Interviewer: Which residue stands out at this site on the target, a PqqD family protein from Hyphomicrobiaceae?

Designer: A loop leucine, which the nanobody meets with both its framework and CDR3. Every structure and binding outcome here is computed, and none is measured.

Interviewer: The target sequence is: MLHRTVPRQAFGFFTEEMDGESVLFRLGRPKAIHLNETAALIWKLSDGTRSVQDLIDFLKAEYPDAQSDVEVDVERAVADLMRVGALLSTEAKSATP

The starting nanobody is: QVQLQESGGGLVQAGGSLRLSCTYSGQTSGIKVMGWFRQAPGKERETVATILISGGSTQYADAVKGRFTISRDNAKDTVYLEMNSLKPEDTAVYYCASVGITPPTWAENNWGQGTQVTVSS

Predicted structure:
């Protein structure tokens, strides 16, 4: 289930700020990906220590005036980044009793 | 336009070391990332190591972590790949590459011509 997924930046991708917007690109690929504000934050926070649910919770706290769409926006951003290979997935481990 | 010139390849025994160099020239102010790729016969080209020009952050393929080091010398416009503990599976043509952003937006990727590294057992 996506919410238990723990995304991690794939090897070789990086971002650059252009005119206040983030552009994601990879050495050796001809295309860059424009990241909206949500996707740029998801990318930055995806270090393999936060599940998708953790990201949703964090962004709800960070953007209280946008809470109604946070879950869908996070899910879409993670899915899009995984589709292009920029985020890798693992499953969050259950805490041991 | 960015021109890249590799050097330092050659034949080395397993367990040995080589240092590859990549000198870059031309319109280099737009370069954001430099790195090394390799391609063994019959295999796809793969990324080996990258270095972010701003800040110097590096990334490595799992197969080379702990053995290879990418670095740069801004004064000489040169990026290095220090390869230690070489294995026969490291045998490949090694390519230097750059990517950057130039106005109005995107620069294309630029590639060197490659330098052969052969590791004998």
């Amino acid at each position: 289930m996506l919410h238990r997924t723990v995304p991690r930046q794939a090897f070789g991708f990086f971002t650059e700020e252009m005119d206040g917007e983030s552009v994601l690109f990879r050495l050796g690929r001809p295309k860059a990906i424009h990241l909206n504000e949500t996707a740029a934050l998801i990318w930055k926070l995806s270090d393999g220590t936060r599940s998708v649910q953790d990201l949703i919770d964090f962004l709800k706290a960070e953007y209280p005036d946008a809470q109604s769409d946070v879950e869908v926006d996070v899910e879409r951003a993670v899915a899009d980044l995984m589709r292009v290979g920029a985020l890798l997935s693992t499953e969050a481990k259950s805490a041991t009793p | 336009q960015v021109q890249l010139q590799e050097s330092g390849g050659g034949l080395v025994q397993a367990g040995g070391s080589l240092r590859l160099s990549c000198t870059y020239s031309g319109q280099t102010s737009g370069i954001k990332v430099m790195g090394w790729f390799r391609q063994a016969p019959g295999k796809e080209r793969e990324t080996v190591a990258t270095i972010l020009i701003s800040g110097g952050s590096t990334q490595y393929a799992d197969a080379v972590k702990g053995r290879f080091t990418i670095s740069r010398d801004n004064a000489k416009d040169t990026v290095y790949l220090e390869m230690n503990s070489l294995k026969p599976e490291d045998t490949a043509v090694y390519y230097c590459a750059s990517v950057g952003i130039t106005p109005p937006t995107w620069a294309e990727n630029n590639w060197g011509q490659g330098t052969q590294v052969t590791v004998s057992s």

How do they meet?

Designer: Numbering each chain sequentially, that leucine is L27, against binder F37, A97 and V99. Target F11, F14 and F25 offer aromatic surfaces, and target E16 forms a salt bridge with binder K32. Mutations are always in the binder, and each mutant is built on and compared with the baseline, the best design so far.

Interviewer: What do V33F, A97I, S98L and N109E do?

Designer: They are predicted to weaken binding greatly, leaving no reliable pose. V33 lies against target F14 and F25, and A97 against L27, so larger side chains may crowd both spots.

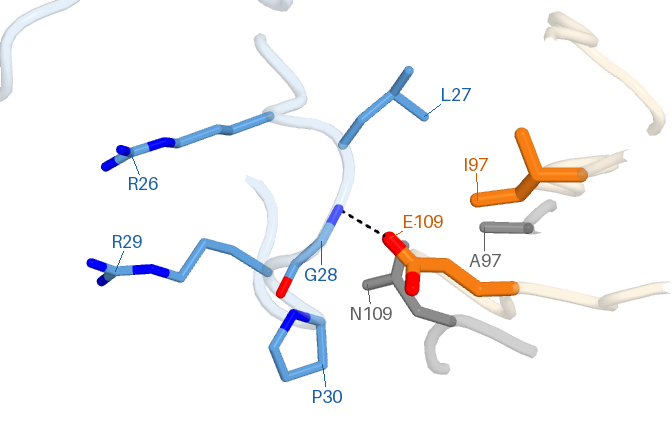
N109E and A97I near target L27, G28 and R29, with old side chains gray, new ones orange and target residues blue. Here and below, any dashes link polar atoms that lie close in one sampled model; the description keeps to bonds found in a majority of the models.

Interviewer: And G35M, T50V, I101V and N109Q?

Designer: Binding is again predicted to weaken sharply, with no dependable complex. N109 hydrogen-bonds to the backbone of target G28 and R29, and the longer glutamine may overshoot, though any of these mutations could be responsible.

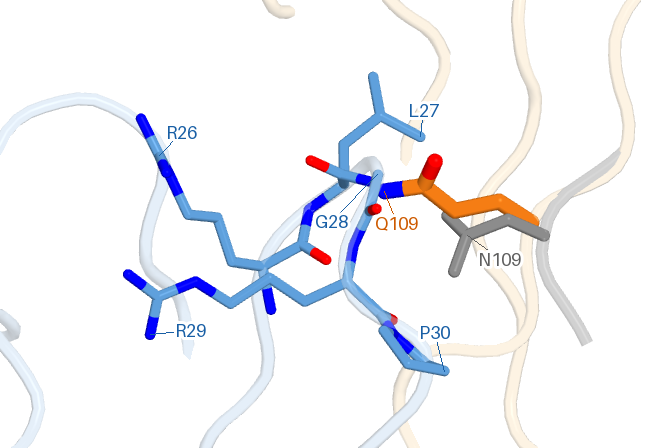
N109Q, overlaid on the baseline pose, near target G28 and R29.

Interviewer: What about Q59Y, A97S, T105N and N109D?

Designer: This mutant is predicted to weaken binding severely, and its placement is uncertain. Q59 in CDR2 bonds to the backbone of target G12 and F13, which tyrosine may not reproduce. Aspartate at 109 also lacks asparagine's side-chain hydrogen-bond donor.

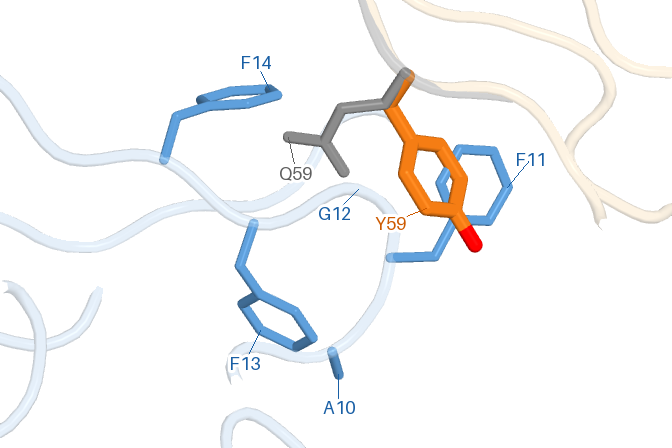
Q59Y, overlaid on the baseline pose, beside target F11, G12 and F13.

Interviewer: Take I101N, T105R and N109S.

Designer: They are predicted to weaken binding heavily, without a trustworthy pose. Asparagine puts a polar group where I101 meets nonpolar target M18 and F25, and serine may be too short for N109's bonds.

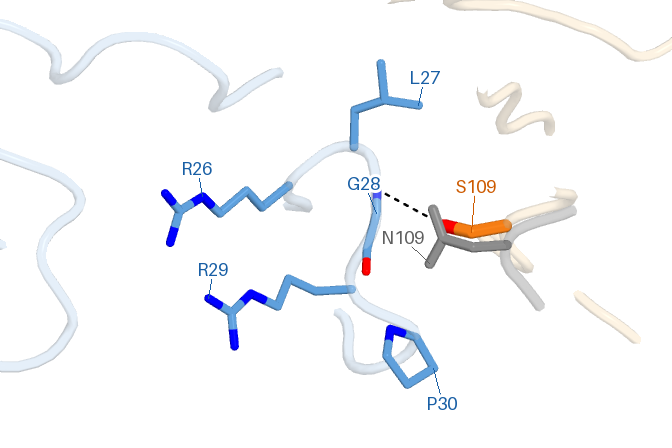
N109S near target G28 and R29.

Interviewer: How do I101L, T105L and W106I fare?

Designer: They are predicted to strengthen binding, and become the baseline. T105 had no stable contact, whereas L105 rests on target V23 and A32 and pairs backbones with A32, plausibly anchoring CDR3. L101 keeps target F25 and trades M18 for E16, while I106 just grazes P30.

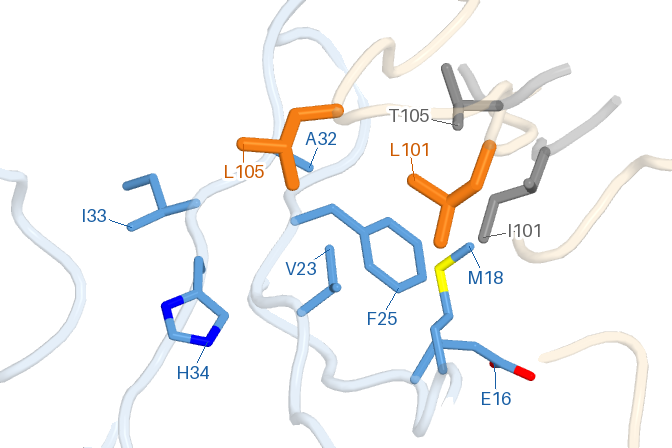
T105L and I101L near target E16, V23, F25 and A32, with the old binder overlaid on the new pose.

Interviewer: Then T50S, L52Q, L105F and A107G?

Designer: The set is predicted to weaken binding. F105 reaches target M18 but loses A32 and its backbone bond, while G107 gives up alanine's packing against target P30 and K31. New hydrogen bonds from Q52 to target T15 and E16 apparently cannot compensate.

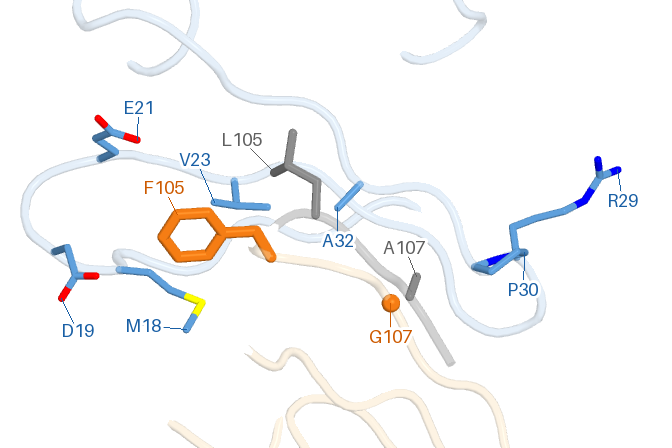
L105F and A107G near target M18, V23, P30 and A32.

Interviewer: What follows from V33A, L52E, A97F and L101S?

Designer: Binding is predicted to weaken drastically, and no convincing pose emerges. Alanine and serine remove nonpolar bulk that covered target F25, and glutamate puts a charge where L52 met F14.

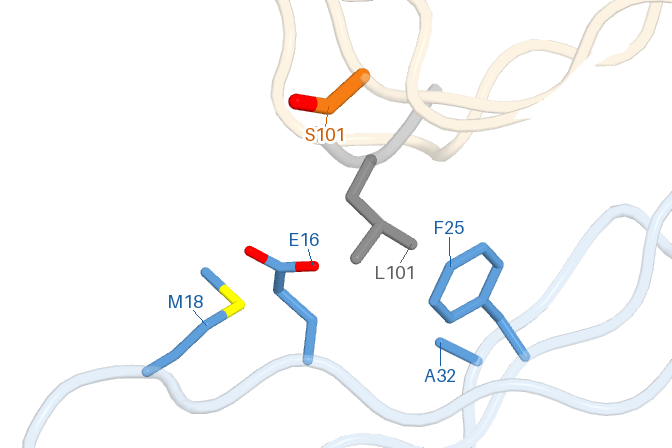
L101S, overlaid on the baseline pose, near target E16 and F25.

Interviewer: Consider V33L, A97L, P103G and I106L.

Designer: These too are predicted to weaken binding greatly, with the pose unresolved. V33 and A97 both touch target L27 in the baseline, so enlarging them together may leave it too little room.

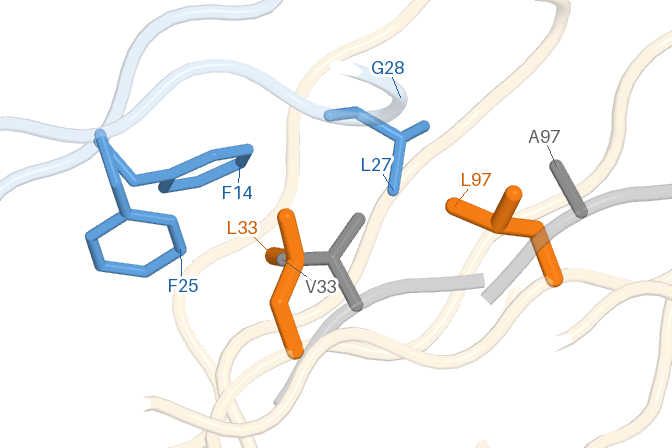
V33L and A97L near target F14, F25 and L27.

Interviewer: And V33I, S98K, V99A and L105M?

Designer: They are predicted to weaken binding steeply. Without a credible complex, the cause is unclear: the mutations alter side chains facing target F25 and L27, and L105's fit against V23, all at once.

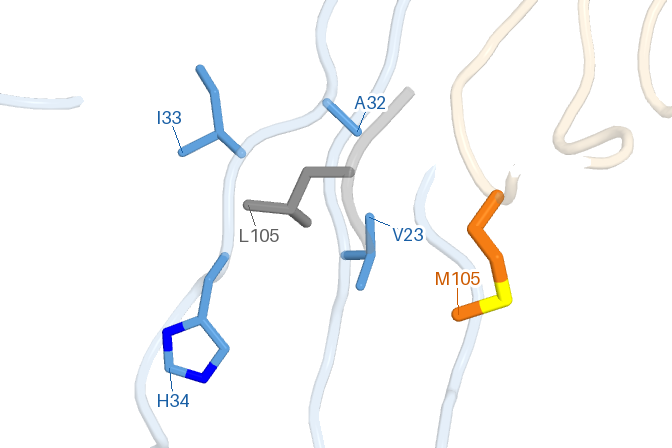
L105M, overlaid on the baseline pose, beside target V23 and A32.

Interviewer: What about G35N, L101Y, L105M and I106T?

Designer: Here binding is predicted to weaken a great deal, and the docking is unreliable. Tyrosine may be too large for L101's place by target E16 and F25, and G35 may have little space beside L27.

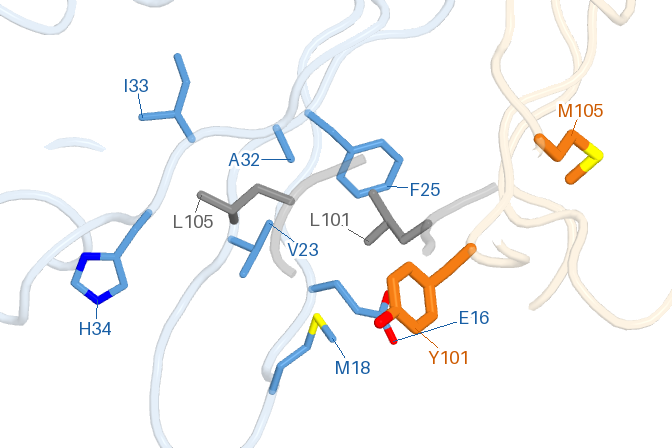
L105M and L101Y, overlaid on the baseline pose, near target V23, F25 and A32.

Interviewer: How about V33I, G35L, L101F and P103S?

Designer: The combination is predicted to weaken binding severely, with no settled pose. It adds bulk around target F25 and L27, suggesting that hydrophobicity is not enough without the matching shape.

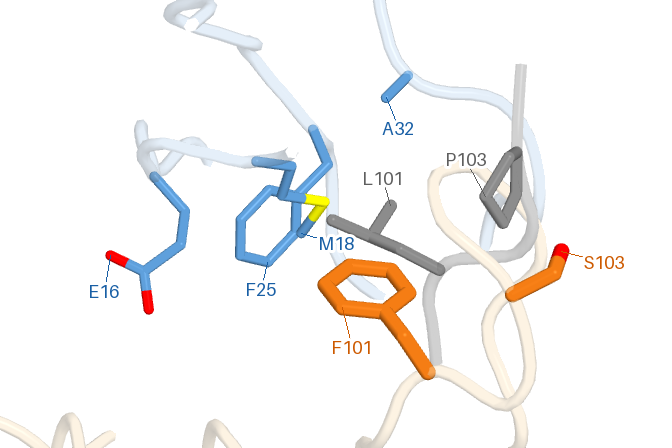
L101F and P103S near target E16, M18 and F25.

Interviewer: Take M34E, T50M, A97K and S98L.

Designer: They are predicted to weaken binding sharply, leaving the complex undefined. Lysine brings length and charge to A97's contact with target L27. Position 34 usually points into a nanobody's core, so glutamate might also disturb the fold.

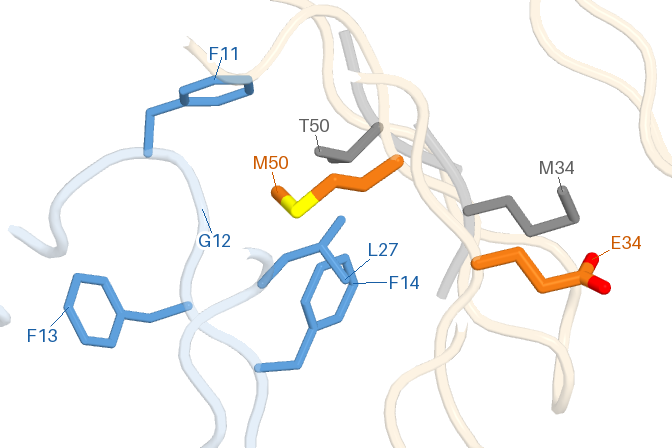
T50M and M34E near target F11, F14 and L27.

Interviewer: What do V99A, T102L, P104G and A107V do?

Designer: This mutant is predicted to strengthen binding and becomes the baseline. V107 keeps the backbone bond to target P30 and extends its packing from P30 and K31 to A32, which may explain the gain. A99 releases target F25 but retains L27, so V99A is tolerable in this setting. Positions 102 and 104 make no lasting contact.

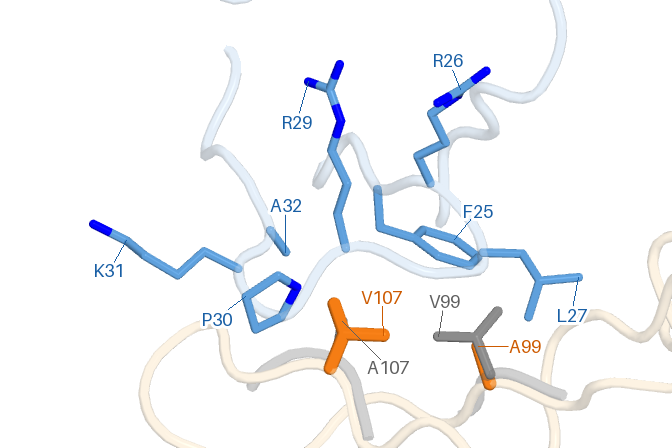
A107V and V99A near target F25, L27, P30, K31 and A32.

Interviewer: And S29G, T50V, S54R and G100K?

Designer: Together they are predicted to strengthen binding, and all carry forward. The contacts do not explain why. Only position 50 consistently touches the target, at F14 both before and after, though valine may suit that ring better than threonine.

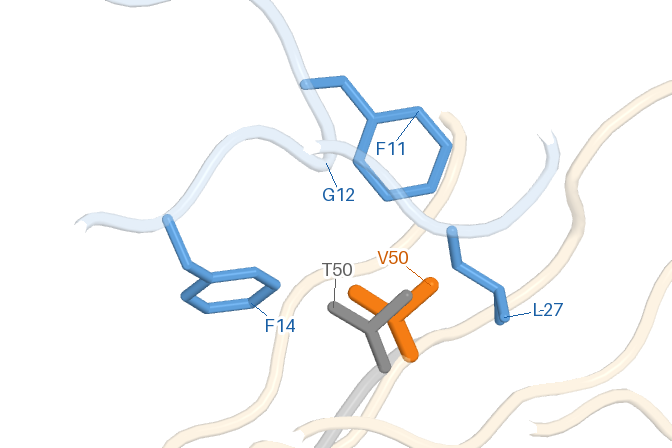
T50V near target F11 and F14.

Interviewer: What happens with V33H, A99Y, L101V and N109R?

Designer: Binding is predicted to weaken greatly, with no reliable placement. L101 now spans target E16, M18, V23 and F25, probably beyond valine's reach, and tyrosine may crowd L27.

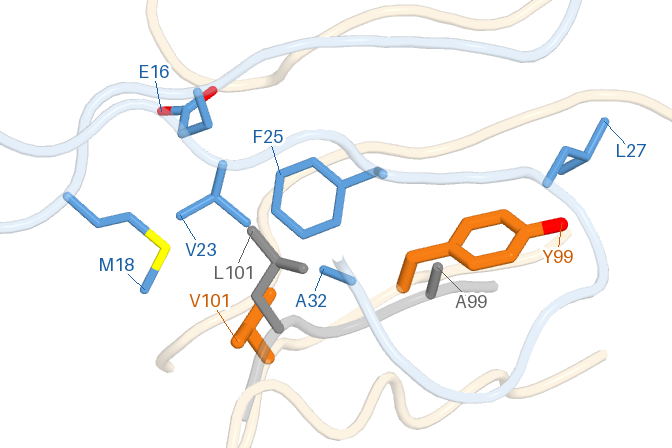
L101V and A99Y near target M18, V23, F25 and L27.

Interviewer: Consider K32Y, L52Y, A99Y and V107W.

Designer: They are predicted to weaken binding heavily, and the pose is uncertain. K32Y removes the charge that pairs with target E16, while tryptophan may not fit V107's place against P30, K31 and A32.

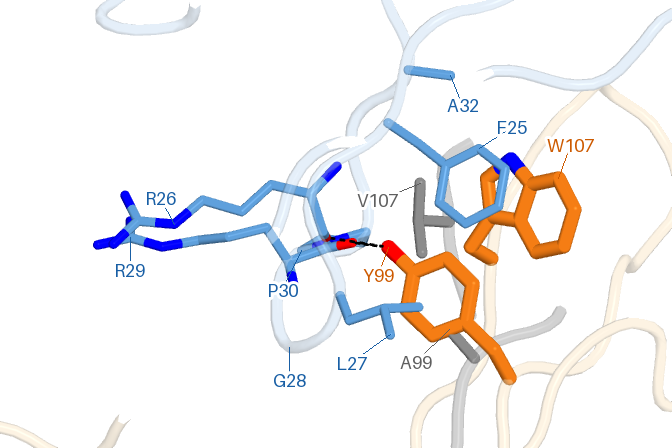
V107W and A99Y near target L27, P30 and A32.

Interviewer: How do V33L, G35Y, V50Y and I106F fare?

Designer: They are predicted to weaken binding greatly, although a pose does form. Y35 and Y50 reach target L27, and Y50 bonds to the backbone of G12. But L33 loses target F25, binder F37 loses L27, and binder T47 and Q59 lose their bonds to R26 and G12. The new rings seem to displace existing contacts.

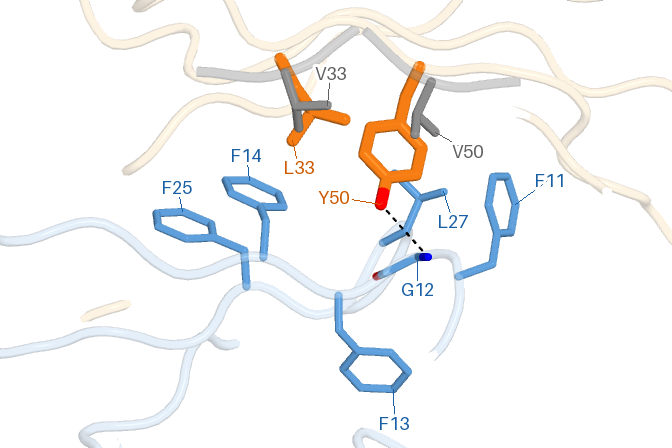
V50Y and V33L near target G12, F14, F25 and L27.

Interviewer: What about V50T, G55T, L105G and I106E?

Designer: The mutant is predicted to weaken binding. G105 keeps the backbone bond to target A32 but loses the packing against V23 and A32, suggesting that the side chain matters. T50 still meets target F14, and E106 only brushes P30 and K31.

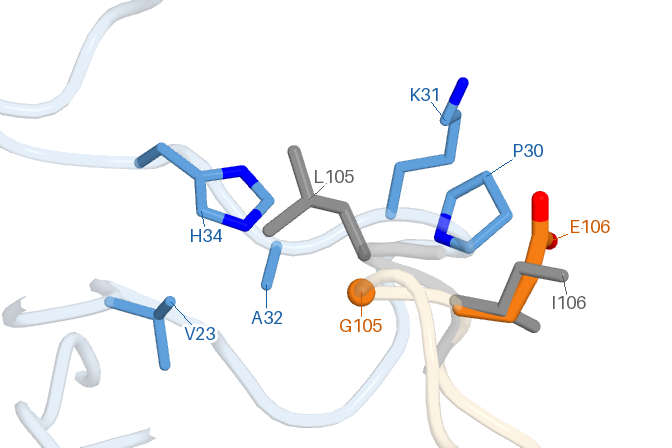
L105G and I106E near target V23, P30, K31 and A32.

Interviewer: Which design comes out best overall?

Designer: The one carrying S29G, T50V, S54R, V99A, G100K, I101L, T102L, P104G, T105L, W106I and A107V. It is predicted to bind far more strongly than the start, with a confidently modelled interface.

Its sequence is: QVQLQESGGGLVQAGGSLRLSCTYSGQTGGIKVMGWFRQAPGKERETVAVILIRGGSTQYADAVKGRFTISRDNAKDTVYLEMNSLKPEDTAVYYCASAKLLPGLIVENNWGQGTQVTVSS

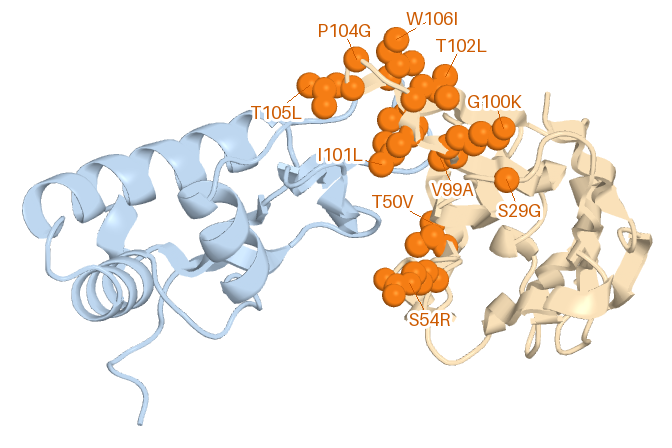
The final complex, with target pale blue, binder pale orange and side chains that differ from the start as orange spheres.

Interviewer: So what does this target want from a binder?

Designer: The predictions favor closely fitted nonpolar side chains: valine at binder 33 and 50 and leucine at 52 against target F14, and small alanines at 97 and 99 beside F37 against target L27. In CDR3, they favor leucine at 101 over target M18 and F25, leucine at 105 over V23, and valine at 107, with the latter two bonding backbone to backbone with A32 and P30.

They also favor keeping the polar partners: binder K32 for target E16, T47 for R26, Q59 for the G12 backbone, and N109 for the G28 and R29 backbone. They disfavor added bulk or charge around target L27, replacing V33 or N109, and polar or aromatic side chains at 101. Since the mutations always come in groups, each single-position preference remains an inference.